# Shaping a minibinder against archaeal HypA

A lone tyrosine sits in a loop of the binding site on archaeal HypA, a nickel metallochaperone that helps hydrogenases mature. The site also offers small hydrophobic residues along a helix and several arginines. The binder is an 86-residue protein with three helices.

Target sequence: MAYRVPTDEILVASIAAAIRDMEMIGSQRQFTDLVRDELHHIDPKYGITEERVRRVAINAGLVRVDVKTRDTGEILDITMCPVCSSRLKQIRGETIYRKVATIAKECPICSFSMRATRLVPVRYTFYNAYPRRPISKRDEQRTL

Starting binder: NFLMRRFRRFKRLLEEIERIRNPERQRRGLIILYDAVDIFEDIAAARERRLRRAGRSTRRVRRARRAYRDLRREVRRLIRELERSQ

Co-folded model of the target and the binder:
Amino acid sequence: MAYRVPTDEILVASIAAAIRDMEMIGSQRQFTDLVRDELHHIDPKYGITEERVRRVAINAGLVRVDVKTRDTGEILDITMCPVCSSRLKQIRGETIYRKVATIAKECPICSFSMRATRLVPVRYTFYNAYPRRPISKRDEQRTL
Amino acid sequence: NFLMRRFRRFKRLLEEIERIRNPERQRRGLIILYDAVDIFEDIAAARERRLRRAGRSTRRVRRARRAYRDLRREVRRLIRELERSQ
């Protein structure tokens, strides 16, 4: 199978276009499908992943994300945010045993955080960071 | 400077779109770019308002807003030229 990988530039533009008239998207699958539809207007061979759409949209500042998580109970040893792939900041502090240890990890970009045990995302809801009132169809066509 | 780095990337994207040989695909690419640039013009305007309310300088964000406006107008001209040739 041959498919084309979009550059970040066309992907950012396609995400912006896909969400222009939307306030909220309740699933990662729906979000990715909308972006794929925009890309396919240019080249039907474009392929993208849910992770890439999520990461690029958050890092471009186009969406805010609400993340439902599950606590695995596993000792935390990840360094990258599972939501946006930015490097996590360690938060160190005194434990209940009065030792200095990592007590949390926090993403400086999307505000995802977790305690000393590993949390994993289970659901994403995306909010348009700059929602616009729809102008009538005629007004949109006039600006083009 | 987030806004200006994105602006320069959109300028490069315009160059890529202009190299698309299929006119209908080129037109759709230009429309996608127009929509994106229009949104980032609005993002710059929102940042300008926040800085003004905080009593901070708006010089850099106003420059960025103008750059996005000019690019949006350029892309619109290109769309119209392409449509006339069809």

All structures and effects here are computed by comparing predicted complexes, and none is measured. Each variant is built on the best design so far, called the baseline, and every mutation is in the binder.

## 1. F40→M

F40, in helix 2, rests against target V12 and L62. The F40→M variant is predicted to leave the binder far less able to bind. No reliable binding arrangement emerges, perhaps because flexible methionine cannot replace a broad, rigid ring on this hydrophobic patch.

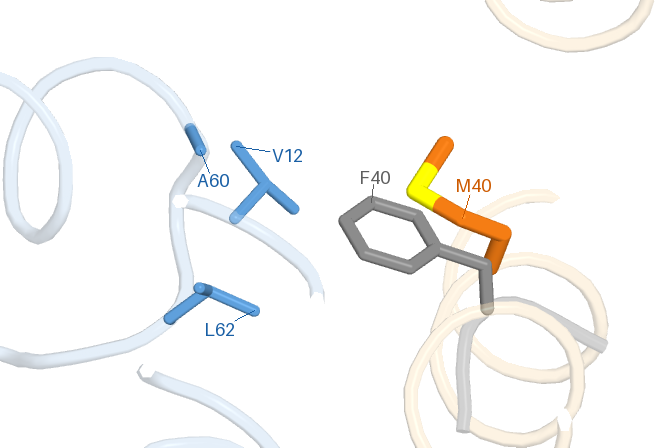
F40→M beside target V12, A60 and L62, with the old side chain gray, the new one orange and target residues blue. Here and below, any dashes link polar atoms that lie close in one sampled model; the text counts only contacts that most of the models share.

## 2. I39→M

I39, in helix 2, touches target A16, R20 and R132. This variant is a keeper, predicted to bind better, and becomes the baseline. M39 retains A16 and trades the arginines for I19 and L62, so an unbranched chain probably reaches hydrophobic surface that isoleucine misses. Binder Y34 and D38 also gain polar contacts with target R142.

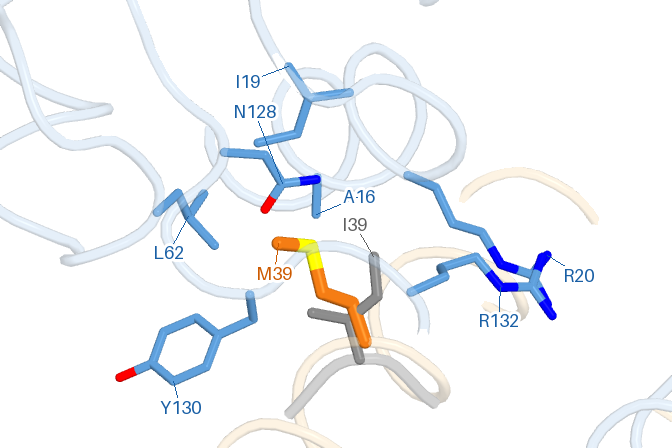
I39→M among target A16, I19, R20, L62 and R132.

## 3. R6→V/I43→L

R6, in helix 1, contacts target V12 in the starting design, while I43, in helix 2, meets target Y130. My guess from the prediction is that the pair greatly weakens binding. The binder no longer docks convincingly, and neither mutation can be blamed individually.

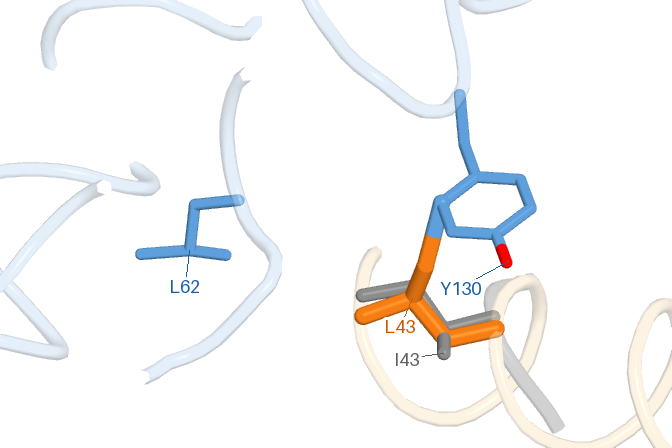
I43→L near target L62 and Y130.

## 4. R72→N

R72, in helix 3, lies against target R142 despite their shared positive charge. The model suggests that R72→N leaves affinity lower than before. N72 makes no lasting contact. Binder Y34 and D38 lose their hydrogen bonds to R142, although Y34 now leans on it, and binder E41 stops packing there. R72 may help position R142, outweighing the repulsion.

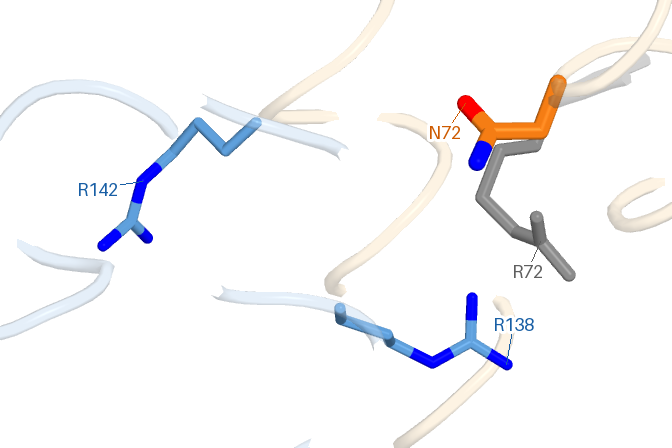
R72→N near target R138 and R142.

## 5. I43→V

This time I43, the partner of target Y130, changes alone. The variant is expected to leave the binder about as able to bind, so the baseline stands. Valine still reaches Y130, suggesting that isoleucine's extra carbon contributes little.

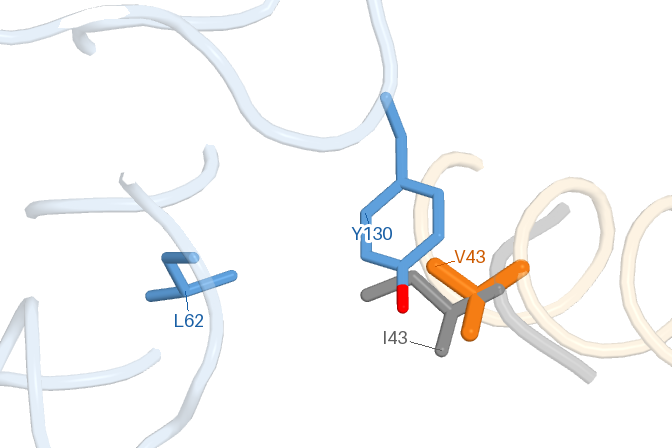
I43→V beside target L62 and Y130.

## 6. R25→K

R25, in helix 2, grazes target H41, I42 and P44. This variant is one to drop, with much worse predicted binding. K25 only brushes I42, and binder D38 and E41 lose interactions with target R142. The faint local contacts do not explain so large an effect.

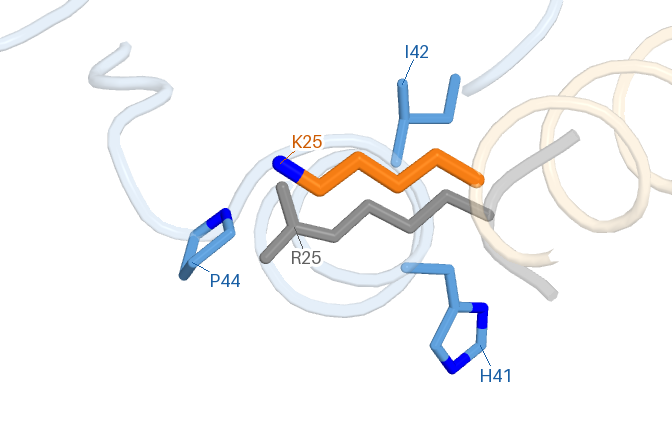
R25→K near target H41, I42 and P44.

## 7. E74→S

E74, in helix 3, has no persistent target contact. Going by the prediction, my guess is that E74→S leaves binding essentially unchanged. Serine also stays clear of the target, as befits a position outside the interface.

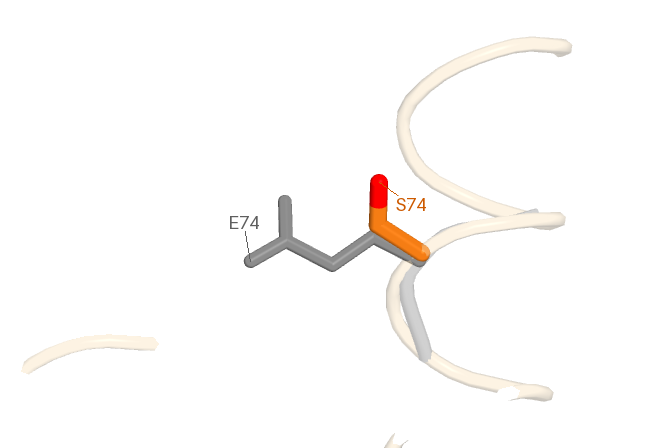
E74→S, with no target residue close enough to draw.

## 8. A46→D

A46, in helix 2, touches target Y130. The model suggests that A46→D leaves affinity about where it was. Aspartate keeps the contact, and its charge may be tolerated because water can reach it.

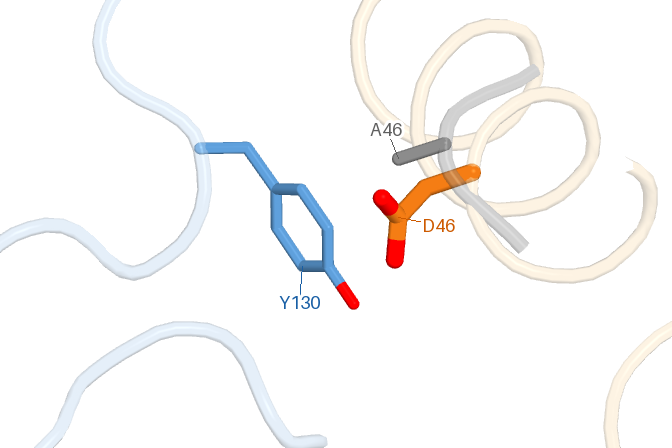
A46→D beside target Y130.

## 9. F10→L

F10, in helix 1, covers target V12 and A13. The F10→L variant is predicted to be much less able to bind. Leucine loses V12 and scarcely reaches A13, while binder Y34 and D38 lose polar contacts with target R142. The larger ring probably helps seat the whole binder.

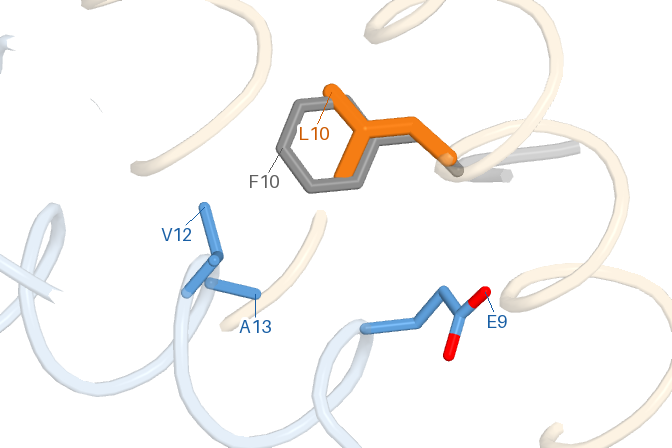
F10→L near target E9, V12 and A13.

## 10. R25→K/I43→V

These mutations combine changes at R25, which skims target H41, I42 and P44, and I43, which meets target Y130. The variant is dropped, as it is predicted to bind worse. K25 lies against I42, and V43 retains Y130. The single variants point to lysine as the likelier cause, though the penalty is milder here.

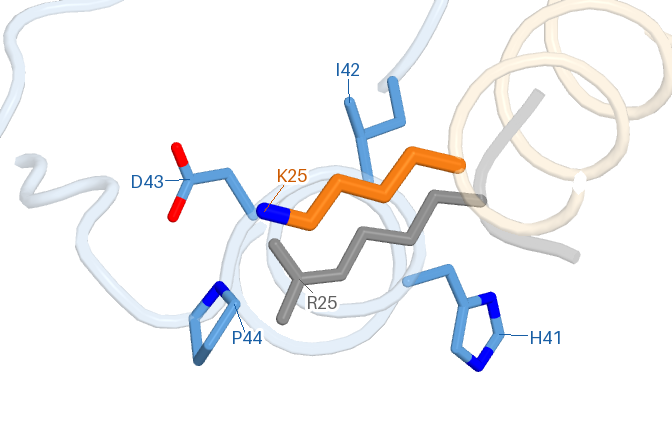
R25→K near target H41, I42, D43 and P44.

## 11. D35→A/A36→G

In helix 2, D35 touches target A17 and forms a salt bridge with target R20, while A36 rests on target A13. My reading of the prediction is that the pair strengthens binding, and it becomes the baseline.

A35 keeps A17 but gives up the salt bridge, and G36 lightly touches A13 and A16. Binder I32 gains target S14, while binder F10 loses A13. Smaller side chains may let the helices settle closer together, but neither mutation is tested alone.

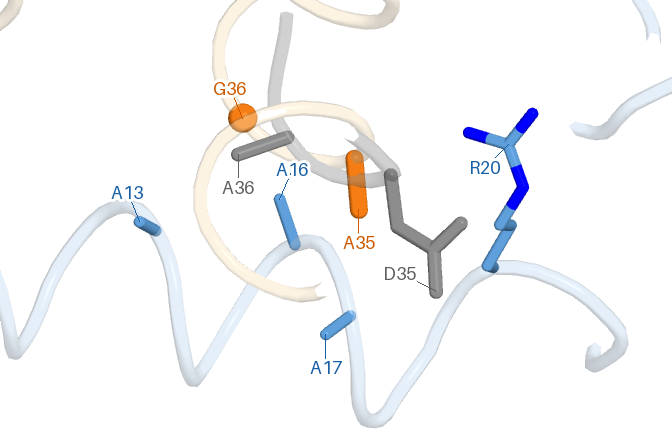
D35→A/A36→G facing target A13, A16, A17 and R20.

## 12. D38→E

D38, in helix 2, forms salt bridges with target R20, R132 and R142, plus a backbone hydrogen bond with R142. The model suggests that D38→E leaves affinity roughly as before. Glutamate keeps R20 and R132 but releases R142, while binder D42 gains a bridge to R132. These flexible charged partners seem able to rearrange at little cost.

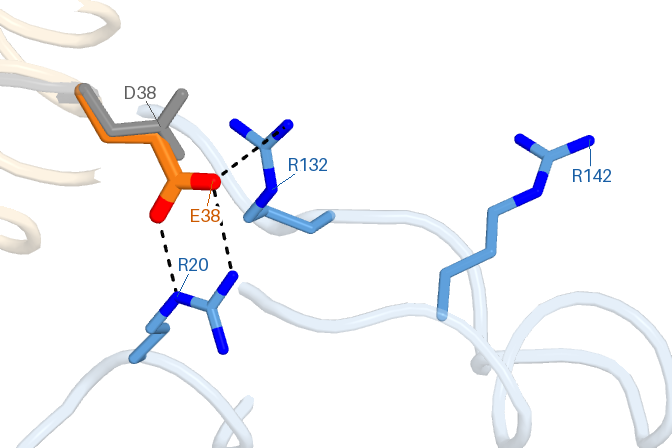
D38→E among target R20, R132 and R142.

## 13. I43→W

I43 still sits against target Y130. The I43→W variant is expected to leave the binder far less able to bind. Tryptophan also touches Y130, so the contacts alone do not explain the loss. Since valine is tolerated, the bulky ring may crowd the interface.

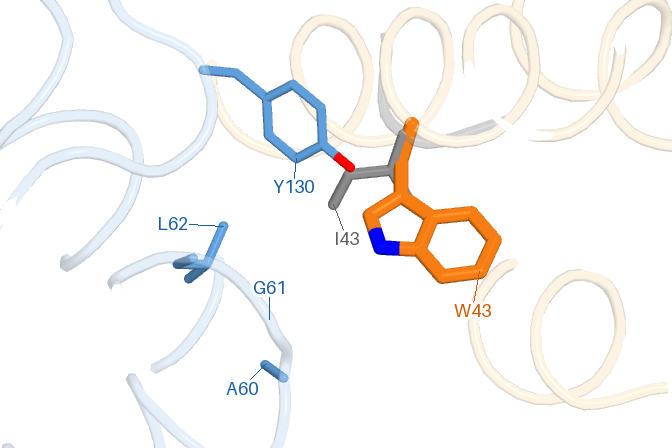
I43→W near target A60, G61, L62 and Y130.

## 14. Y34→I

Y34, in helix 2, touches target R20 and L144 and hydrogen-bonds to the backbone of target R142. The variant brings no predicted gain or loss. I34 merely grazes R20, and binder M39 loses target I19. Tyrosine's contacts with the target's tail appear dispensable here.

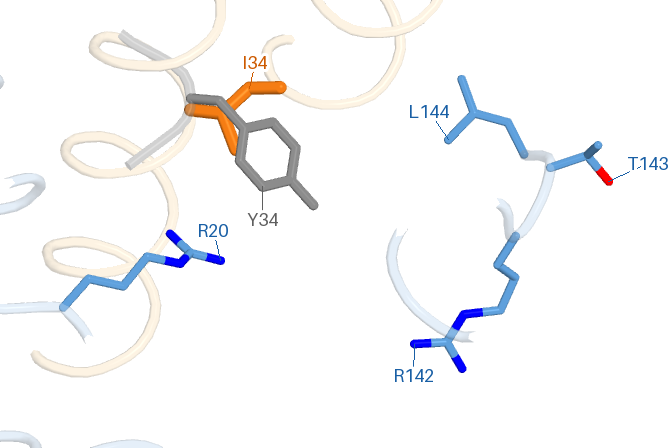
Y34→I near target R20, R142, T143 and L144.

## 15. D38→E/R76→S

D38 pairs with target R20, R132 and R142, and R76, in helix 3, hydrogen-bonds to the backbone of target Q141. From the prediction, I expect binding to be about unchanged. E38 and D42 rearrange as in variant 12, and S76 loses touch with the target. The bond to Q141 probably adds little.

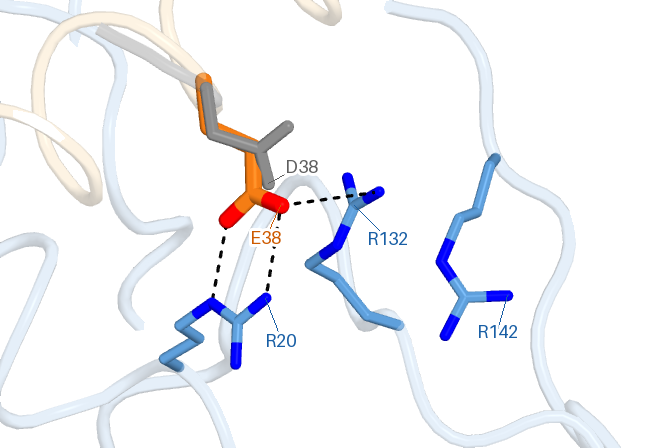
D38→E beside target R20, R132 and R142.

## 16. D42→A/L51→M

In helix 2, D42 forms a salt bridge with target R142, while L51 has no regular partner on the target. The model suggests that affinity stays about level. A42 touches target Y130, M51 remains out of contact, and binder I79 gains target L144. The new packing may offset the lost bridge, or that bridge may matter little.

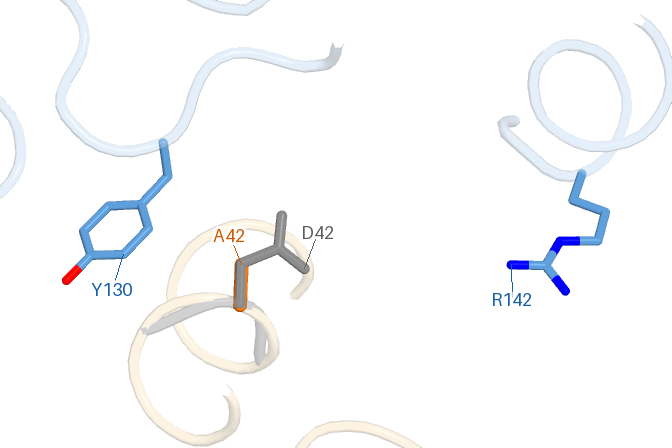
D42→A near target Y130 and R142.

## 17. R25→K/D42→N

R25 brushes target H41, I42 and P44, and D42 pairs with target R142. This variant is predicted to leave the binder about as able to bind. K25 grazes H41 and I42, while N42 replaces the salt bridge with a hydrogen bond. Lysine's earlier penalty is absent, possibly because of the different baseline or the accompanying mutation.

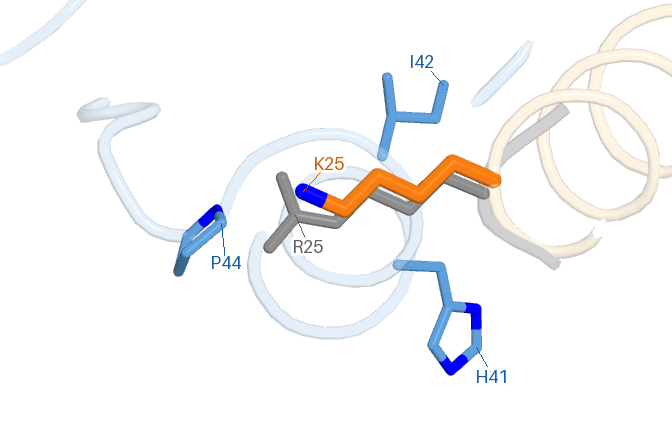
R25→K beside target H41, I42 and P44.

## 18. L13→R/D38→Y

L13, in helix 1, lies against target E9 and I10, while D38 engages target R20, R132 and R142. The variant is dropped, with far worse predicted binding. No dependable complex emerges. Placing a charge against I10 could be costly, as could replacing an acid with a ring among arginines, but the effects cannot be separated.

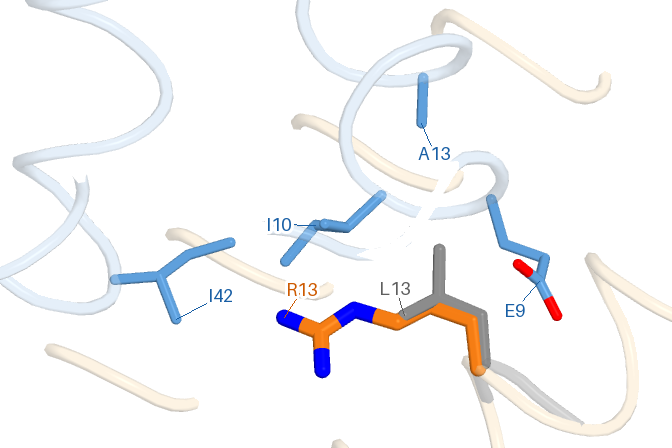
L13→R laid onto the baseline's pose, near target E9, I10, A13 and I42.

## 19. A35→W

A35 touches target A17. My guess, based on the prediction, is that A35→W leaves binding much the same. Tryptophan keeps A17 and reaches target R20, R132 and L144, but binder D38 loses its bridge to R20 and binder M39 loses target Y130. Gains and losses may cancel. Position 35 evidently need not be small.

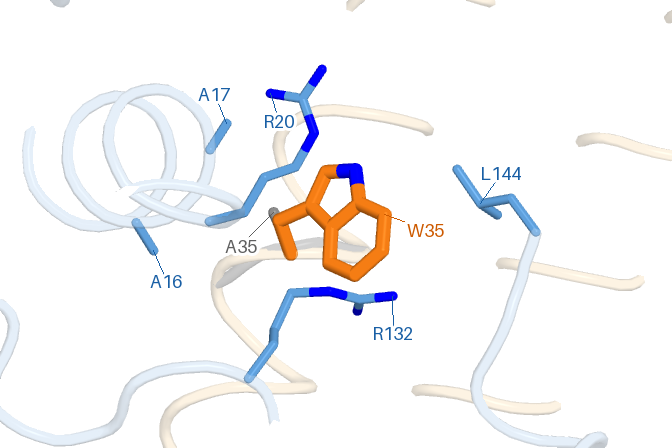
A35→W among target A16, A17, R20, R132 and L144.

## What the predictions favor

The best design is variant 11, which carries D35→A/A36→G/I39→M. It is predicted to bind far better than the starting design, with a confidently modelled interface.

Final binder: NFLMRRFRRFKRLLEEIERIRNPERQRRGLIILYAGVDMFEDIAAARERRLRRAGRSTRRVRRARRAYRDLRREVRRLIRELERSQ

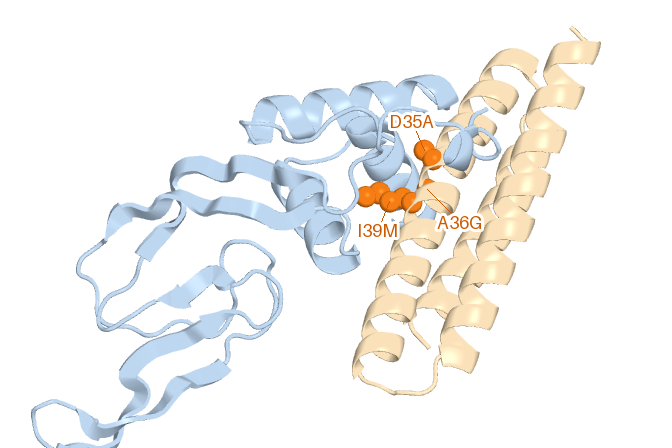
The final complex, with the target pale blue, the binder pale orange and side chains that differ from the start shown as orange spheres.

The predictions favor a closely fitted hydrophobic center. Binder positions 10 and 40 prefer phenylalanine against target V12, with F40 also covering L62. Position 39 favors methionine reaching toward target A16, I19 and L62, and position 43 suits isoleucine or valine beside target Y130. Alanine and glycine at 35 and 36 are favored as a pair opposite target A13, A16 and A17, although 35 also accepts tryptophan. Binder L13 and I32 extend the packing along the target's helices, but neither is tested alone.

The polar edge is more forgiving. Either acid at binder position 38 complements the target's arginines, and positions 34, 42, 46 and 76 tolerate the substitutions tried. Arginine is favored at 72 and is the safer choice at 25. The changes to avoid are smaller or more flexible replacements for the phenylalanines, tryptophan at 43, and the combinations R6→V/I43→L and L13→R/D38→Y.